# Editing a nanobody against a phage tail assembly chaperone-like domain

The surface this nanobody covers is mostly helical, mixing charged and nonpolar side chains, with a loop at one edge. It belongs to a phage tail assembly chaperone-like domain-containing protein, of which the sequence here may be just one domain.

Target: MARYKTVATPDGQTNVEIVGDELAALEASEAAYEAGRVDRAMAVMRDQRNKKLAECDWWSCSDSPTMTDEQTTYRQALRDLPATVPTPPVDDIDAMENWPTWPDKP

Starting nanobody: QVQLVESGGGLVQAGGSLRLSCAASGFTLSNYAMAWYRQAPGKEREWVAAIDSSGSTTRYADSVKGRFTISRDNAKNTVYLQMNSLKPEDTAVYYCNVEVEDSDGDFRYYWGQGTQVTVSA

Structure prediction before any mutation:
Amino acid sequence: MARYKTVATPDGQTNVEIVGDELAALEASEAAYEAGRVDRAMAVMRDQRNKKLAECDWWSCSDSPTMTDEQTTYRQALRDLPATVPTPPVDDIDAMENWPTWPDKP
Amino acid sequence: QVQLVESGGGLVQAGGSLRLSCAASGFTLSNYAMAWYRQAPGKEREWVAAIDSSGSTTRYADSVKGRFTISRDNAKNTVYLQMNSLKPEDTAVYYCNVEVEDSDGDFRYYWGQGTQVTVSA
């Protein structure tokens, strides 16, 4: 697939086709970025999961009532989430909007 | 202190089977999901399988689906990886992994020392 880059000239700007070793390097960089999309989506989800656990950490304080079964289940579902989610559907924008399914907070 | 110790690796011919064990100590395994990873020489460590805290949900990398089975015995604080129909491309050091929430609320990654699996053609 042909790729072009804009370059400055004395008369303004023009497009030059990227070829040879420069094209090969660009294609390799694009492939490496694509290969990492699943891992990056998982990392973002883990960050969000950690924030949700932090929001309810006070449930387990010694001065708080004993956690209900629903609270315990919610926290456990958050801890399990990296093992239970399907592979991020990174090629499907609509599916990614609904990924992951978060447990309902009691 | 959290410790993970893998065992069960070895040399096997293609088409053979191995069962890996991961013995956990220093934390309550039944509160946490566990995973297996592998790393071939010169490659990045890659995820292989995961199992939730109760063992009711398991997930597998596409390359091992139908051949590998992750399981756990929470009474023994142990996780297993049954590897069937082994291929030379399964040759790697296999690691178990856990994310444990510490007393400060931070998650920390813990890894075992790994166990070598070598699959000959």
């Amino acid at each position: 697939m042909a790729r072009y880059k804009t370059v400055a000239t004395p008369d303004g700007q023009t497009n030059v086709e990227i070829v040879g070793d420069e094209l090969a390097a660009l294609e390799a960089s694009e492939a490496a970025y694509e290969a990492g999309r699943v891992d990056r989506a998982m990392a973002v989800m883990r960050d969000q999961r950690n924030k949700k656990l932090a929001e309810c950490d006070w449930w387990s304080c010694s001065d708080s009532p004993t956690m209900t079964d629903e609270q315990t289940t919610y926290r456990q579902a958050l801890r399990d989430l990296p093992a239970t989610v399907p592979t991020p559907p990174v090629d499907d924008i609509d599916a990614m909007e609904n990924w992951p399914t978060w447990p309902d907070k009691p | 202190q959290v410790q993970l110790v893998e065992s069960g690796g070895g040399l096997v011919q293609a088409g053979g089977s191995l069962r890996l064990s991961c013995a956990a100590s220093g934390f309550t395994l039944s509160n946490y999901a566990m995973a297996w990873y592998r790393q071939a020489p010169g490659k990045e460590r890659e995820w292989v399988a995961a199992i939730d805290s109760s063992g009711s949900t398991t997930r597998y990398a596409d390359s091992v689906k139908g051949r590998f089975t992750i399981s756990r015995d929470n009474a023994k604080n142990t996780v297993y990886l049954q590897m069937n129909s082994l291929k030379p491309e399964d040759t790697a050091v296999y690691y178990c992994n856990v994310e444990v929430e510490d007393s400060d609320g931070d998650f920390r990654y813990y890894w075992g020392q790994g166990t070598q699996v070598t699959v000959s053609a």

All structures and binding outcomes are computed, and none has been measured. Numbering runs sequentially along each chain, without an antibody scheme. Each trial edits the reference, the best design so far.

## 1. D52I/E99G

The binder's D52, in CDR2, rests against target T84 and the like-charged D80. Its E99, in CDR3, forms salt bridges with target R46 and R49. Is D52I/E99G predicted to be a poorer binder than the reference?

Yes, far poorer, with no reliable pose. Losing the salt bridges may outweigh any relief of repulsion, though the edits cannot be separated.

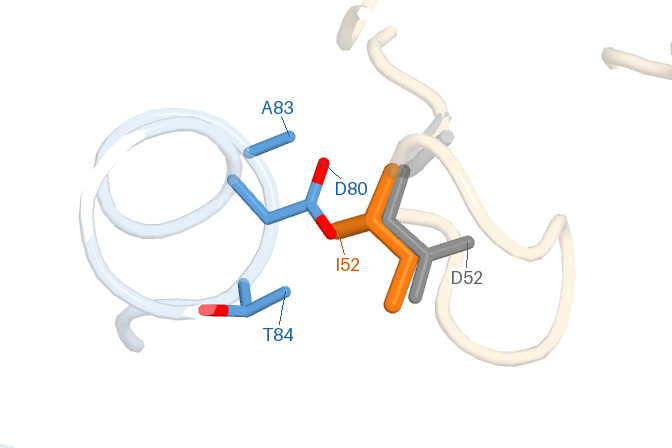
D52I overlaid on the reference pose near D80, A83 and T84, with the old side chain gray, the new one orange and target residues blue. In every panel, a dashed line is a polar contact in that particular model; only those that persist from model to model count as bonds in the text.

## 2. T57I/E99A

Binder T57, in CDR2, lies against target T84, and E99 pairs with the arginines. Should T57I/E99A be avoided?

Yes, predicted binding drops sharply and the pose is uncertain. Removing E99's charge is again a suspect, but T57I may contribute.

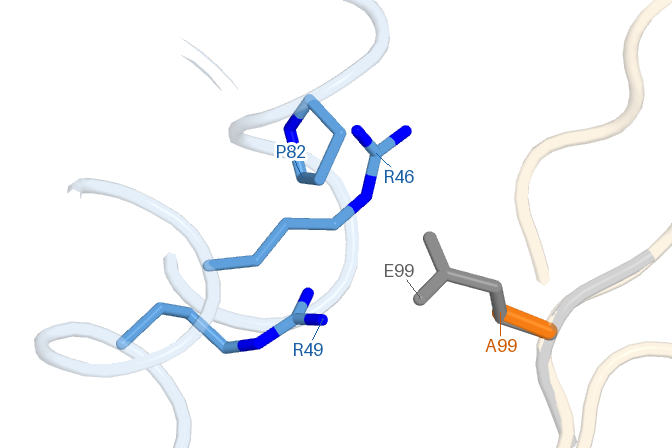
E99A overlaid on the reference pose near target R46, R49 and P82.

## 3. N31I/D104Y

Binder N31, in CDR1, makes backbone hydrogen bonds with target Q76 and R79. D104, in CDR3, has no lasting contact. Is N31I/D104Y expected to bind more strongly?

Yes, and it becomes the reference. I31 keeps the backbone bonds and Y104 finds no stable partner, so the contacts explain neither the gain nor which edit supplies it.

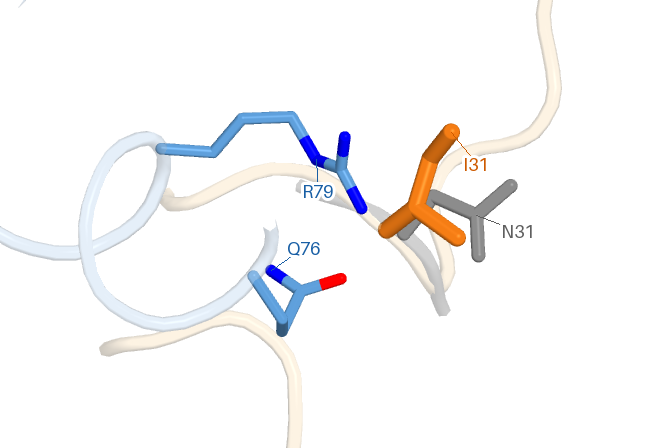
N31I beside target Q76 and R79.

## 4. I31Q

Binder I31 holds those backbone bonds to target Q76 and R79. Going by predicted binding, do we keep or toss I31Q?

Toss it, as binding worsens. The bonds persist, which points to the side chain: a nonpolar one may sit better than an amide beside the hydrocarbon stem of R79.

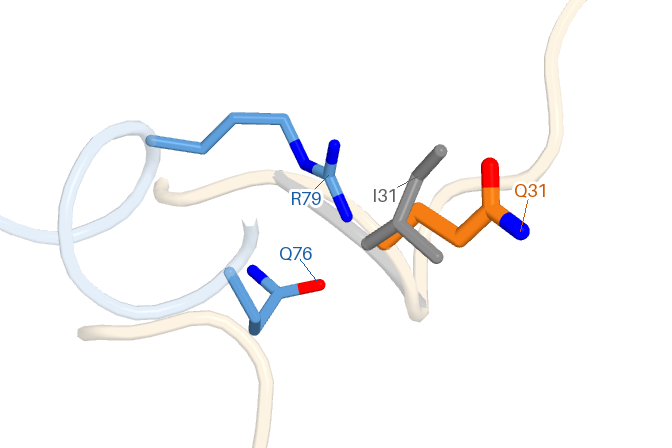
I31Q with target Q76 and R79.

## 5. Y32R/R59T

Binder Y32, in CDR1, leans on target R79. R59, in CDR2, touches target T84 and hydrogen-bonds to the V85 backbone. Would Y32R/R59T make a stronger or weaker binder?

Much weaker in the prediction, with no dependable pose. Arginine at 32 could repel R79, and threonine is probably too short to reach V85. Either could be responsible.

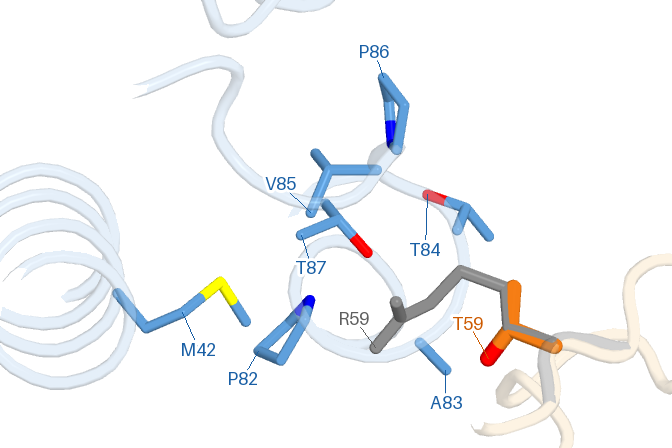
R59T overlaid on the reference pose near target M42 and P82 through T87.

## 6. I51T

Binder I51, in CDR2, only grazes target A83. Would binding suffer with I51T?

No, it is predicted to hold steady, and the reference stays. Threonine grazes A83 too, suggesting that this side chain adds little to the interface.

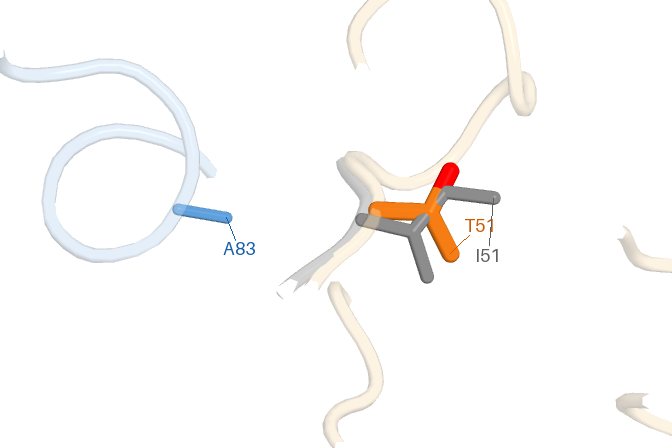
I51T near target A83.

## 7. S53K/Y109R

Binder S53, in CDR2, hydrogen-bonds to target Q76 and D80, with a backbone bond to D80 as well. Y109, in CDR3, lies against target R46 and hydrogen-bonds to it. Is S53K/Y109R a poorer binder?

Yes, far poorer by prediction, and no convincing pose emerges. Lysine may not fit serine's place, while arginine brings like charge toward R46.

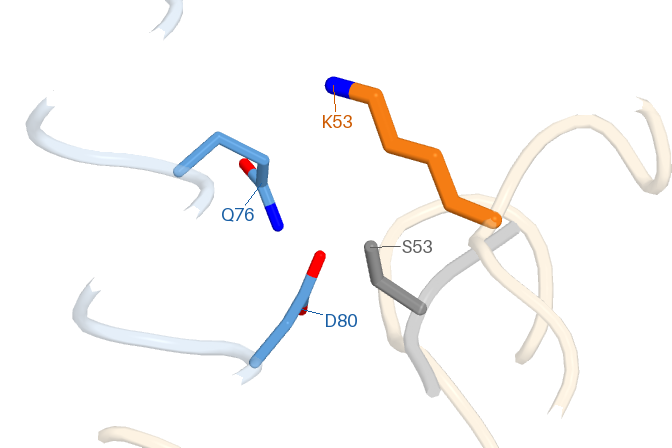
S53K beside target Q76 and D80.

## 8. F107L

Binder F107, in CDR3, presses against target R49, N50, L53 and R79. Should F107L be avoided?

No, it boosts predicted binding and joins the reference. Leucine touches just R49 and L53. Perhaps it fits more comfortably than the rigid ring while keeping the contact nonpolar.

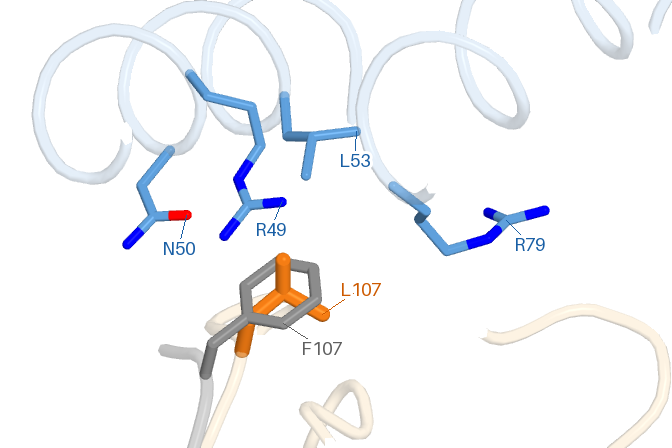
F107L among target R49, N50, L53 and R79.

## 9. Y104L

Binder Y104 now just brushes target D57. Is the Y104L variant a stronger binder?

No, the two are computed to be equivalent, so tyrosine stays. Leucine makes the same marginal contact, and the aromatic ring appears dispensable.

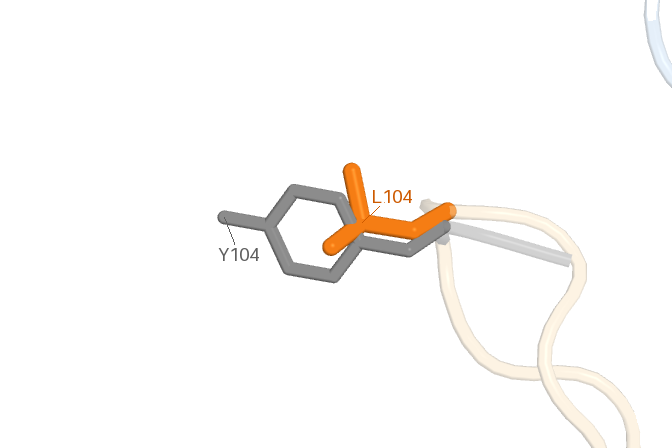
Y104L, with no target residue close enough to draw.

## 10. S53N

Binder S53 supplies hydrogen bonds to target Q76 and D80. Do we keep or toss S53N?

Toss it: predicted binding is far worse, without a trustworthy pose. Asparagine can also form hydrogen bonds, so the site probably depends on serine's small size and hydroxyl placement.

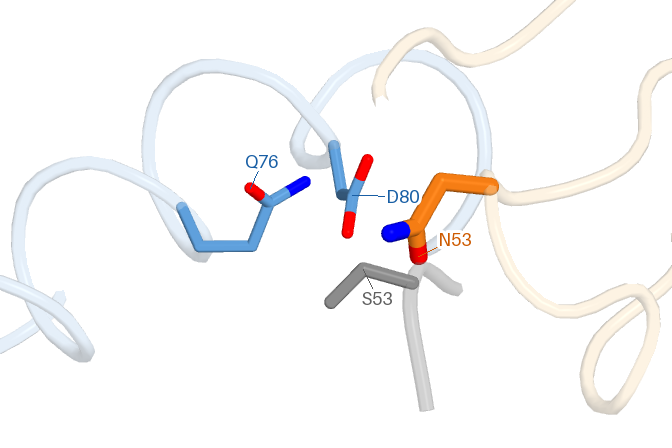
S53N with target Q76 and D80.

## 11. A33L/L107I

Binder A33, in CDR1, skims target R79, D80 and A83, while L107 sits against R49 and L53. Would you call A33L/L107I stronger or weaker?

Much weaker, as modelled. L33 meets target P82 and A83, and I107 trades R49 for N50. Binder Y32 gains contact with Q76, but I31 loses its backbone bonds and D52 leaves T84. Extra bulk at 33 may displace these neighbors, although isoleucine's different branching could also matter.

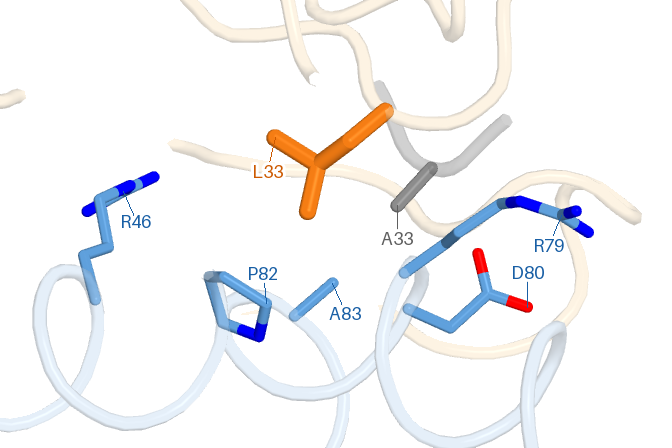
A33L among target R46, R79, D80, P82 and A83.

## 12. S53L/E101Y

Binder S53 bonds to target Q76 and D80, and E101, in CDR3, forms salt bridges with target R75 and R79. Would binding suffer with S53L/E101Y?

Yes, severely in the prediction, and the pose is unresolved. Leucine lacks the hydroxyl and tyrosine lacks the charge, so either might account for it.

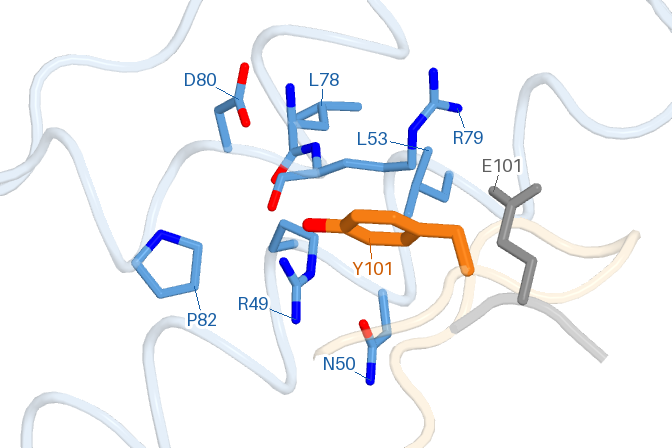
E101Y overlaid on the reference pose near target R49, L53, R79 and D80.

## 13. I51L/D52E

Binder I51 is at the fringe of target A83, and D52 rests on D80 and T84. Is I51L/D52E a poorer binder?

Yes, it is predicted to be far poorer. The pose shifts, leaving L51 without steady contact and E52 still near the like-charged D80. Binder A33 meets D80, A35 meets A83 and Y37 bonds to the P82 backbone, but I31's backbone bonds and Y32's contact with R79 disappear. Since position 51 tolerates threonine, the longer acid is the likelier cause, though it is not tested alone.

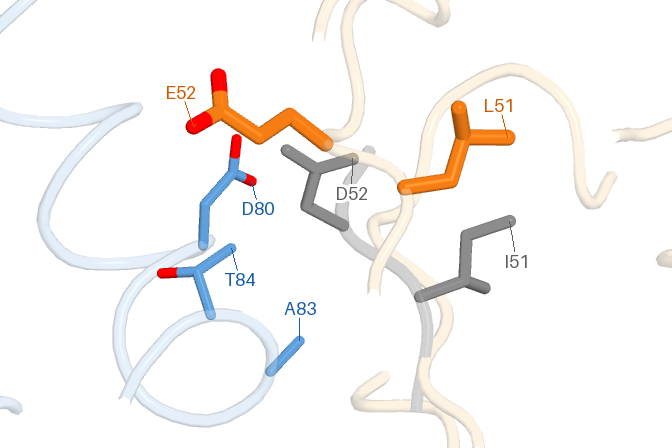
I51L/D52E beside target D80, A83 and T84.

## 14. S53R

The hydroxyl-bearing binder S53 sits at target Q76 and D80. Should S53R be avoided?

Yes, computed binding falls steeply, with no settled pose. Arginine could in principle pair with D80, but every replacement tried here is larger than serine, suggesting that space is limiting.

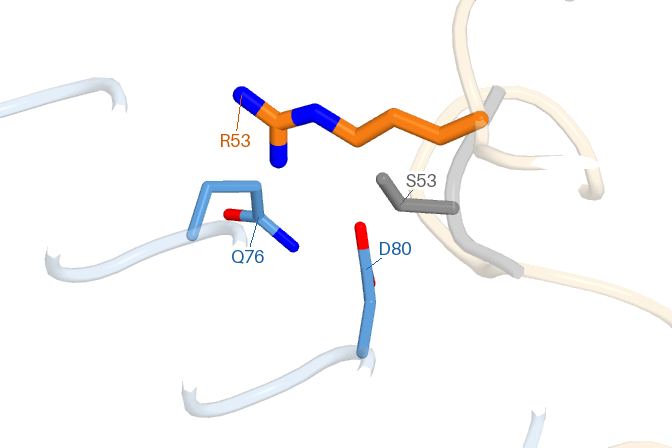
S53R near target Q76 and D80.

## 15. E99D

Binder E99 bridges target R46 and R49. Is the E99D variant a stronger binder?

No, it is predicted to be far weaker. Aspartate keeps the salt bridges and lies against R49, but binder Y109 loses its hydrogen bond to R46. The shorter side chain may strain the arrangement around the arginines, so charge alone seems insufficient.

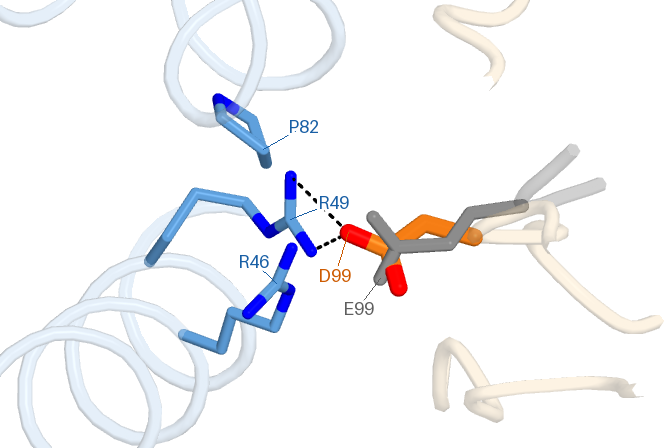
E99D with target R46, R49 and P82.

## 16. L107Q

Binder L107 nestles against target R49 and L53. Do we keep or toss L107Q?

Toss it, since modelled binding worsens greatly. Glutamine touches N50 and L53 and leaves R49. Its polar amide probably suits this greasy patch poorly.

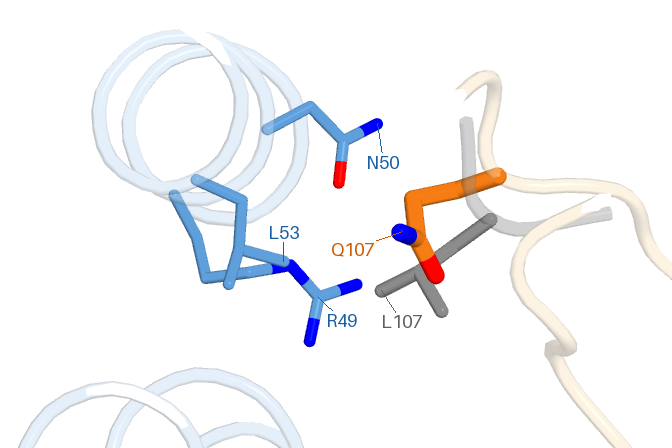
L107Q among target R49, N50 and L53.

## 17. G105S/Y109A

Binder G105, in CDR3, hardly reaches target D57, while Y109 stacks against and hydrogen-bonds to R46. Would G105S/Y109A be stronger or weaker?

Neither: predicted binding is comparable, and the reference stands. S105 settles against D57 and A109 has no lasting contact. Either Y109 matters little or serine offsets its loss.

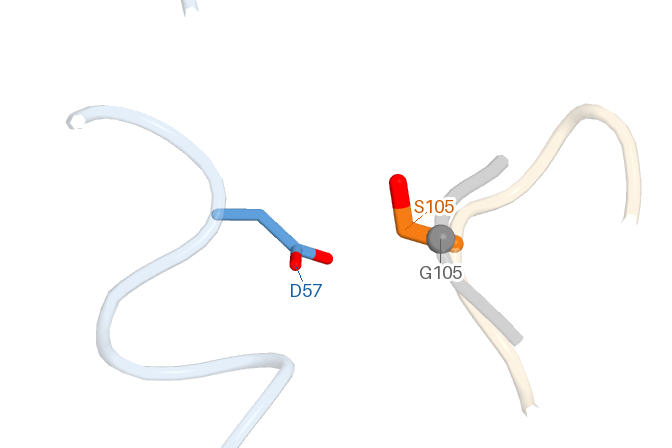
G105S beside target D57.

## What this target wants

The best design is N31I/D104Y/F107L. It is predicted to bind far better than the start, with moderate confidence in its interface.

Final nanobody: QVQLVESGGGLVQAGGSLRLSCAASGFTLSIYAMAWYRQAPGKEREWVAAIDSSGSTTRYADSVKGRFTISRDNAKNTVYLQMNSLKPEDTAVYYCNVEVEDSYGDLRYYWGQGTQVTVSA

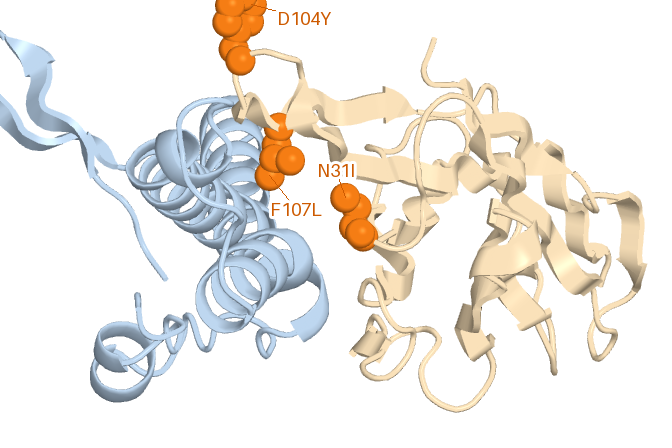
The final complex, with the target pale blue, the binder pale orange and the changed side chains as orange spheres.

The predictions most clearly favor a small serine at binder position 53 for target Q76 and D80, and a full-length glutamate at 99 for R46 and R49. They prefer leucine at 107, against R49 and L53, to an aromatic or polar residue. At 31, beside R79, they prefer isoleucine to glutamine.

Evidence from paired edits, which is less certain, favors retaining binder Y32 against R79, a small A33, D52 and T57 against T84, R59 reaching the target backbone, and E101 paired with R75 and R79. Positions 51 and 104 tolerate the lone swaps tried, and 105 and 109 tolerate a joint change.

The predictions argue against enlarging 53, shortening or neutralizing 99, and making 107 polar. More tentatively, they discourage extra bulk at 33 or 52 and positive charge facing the target's arginines.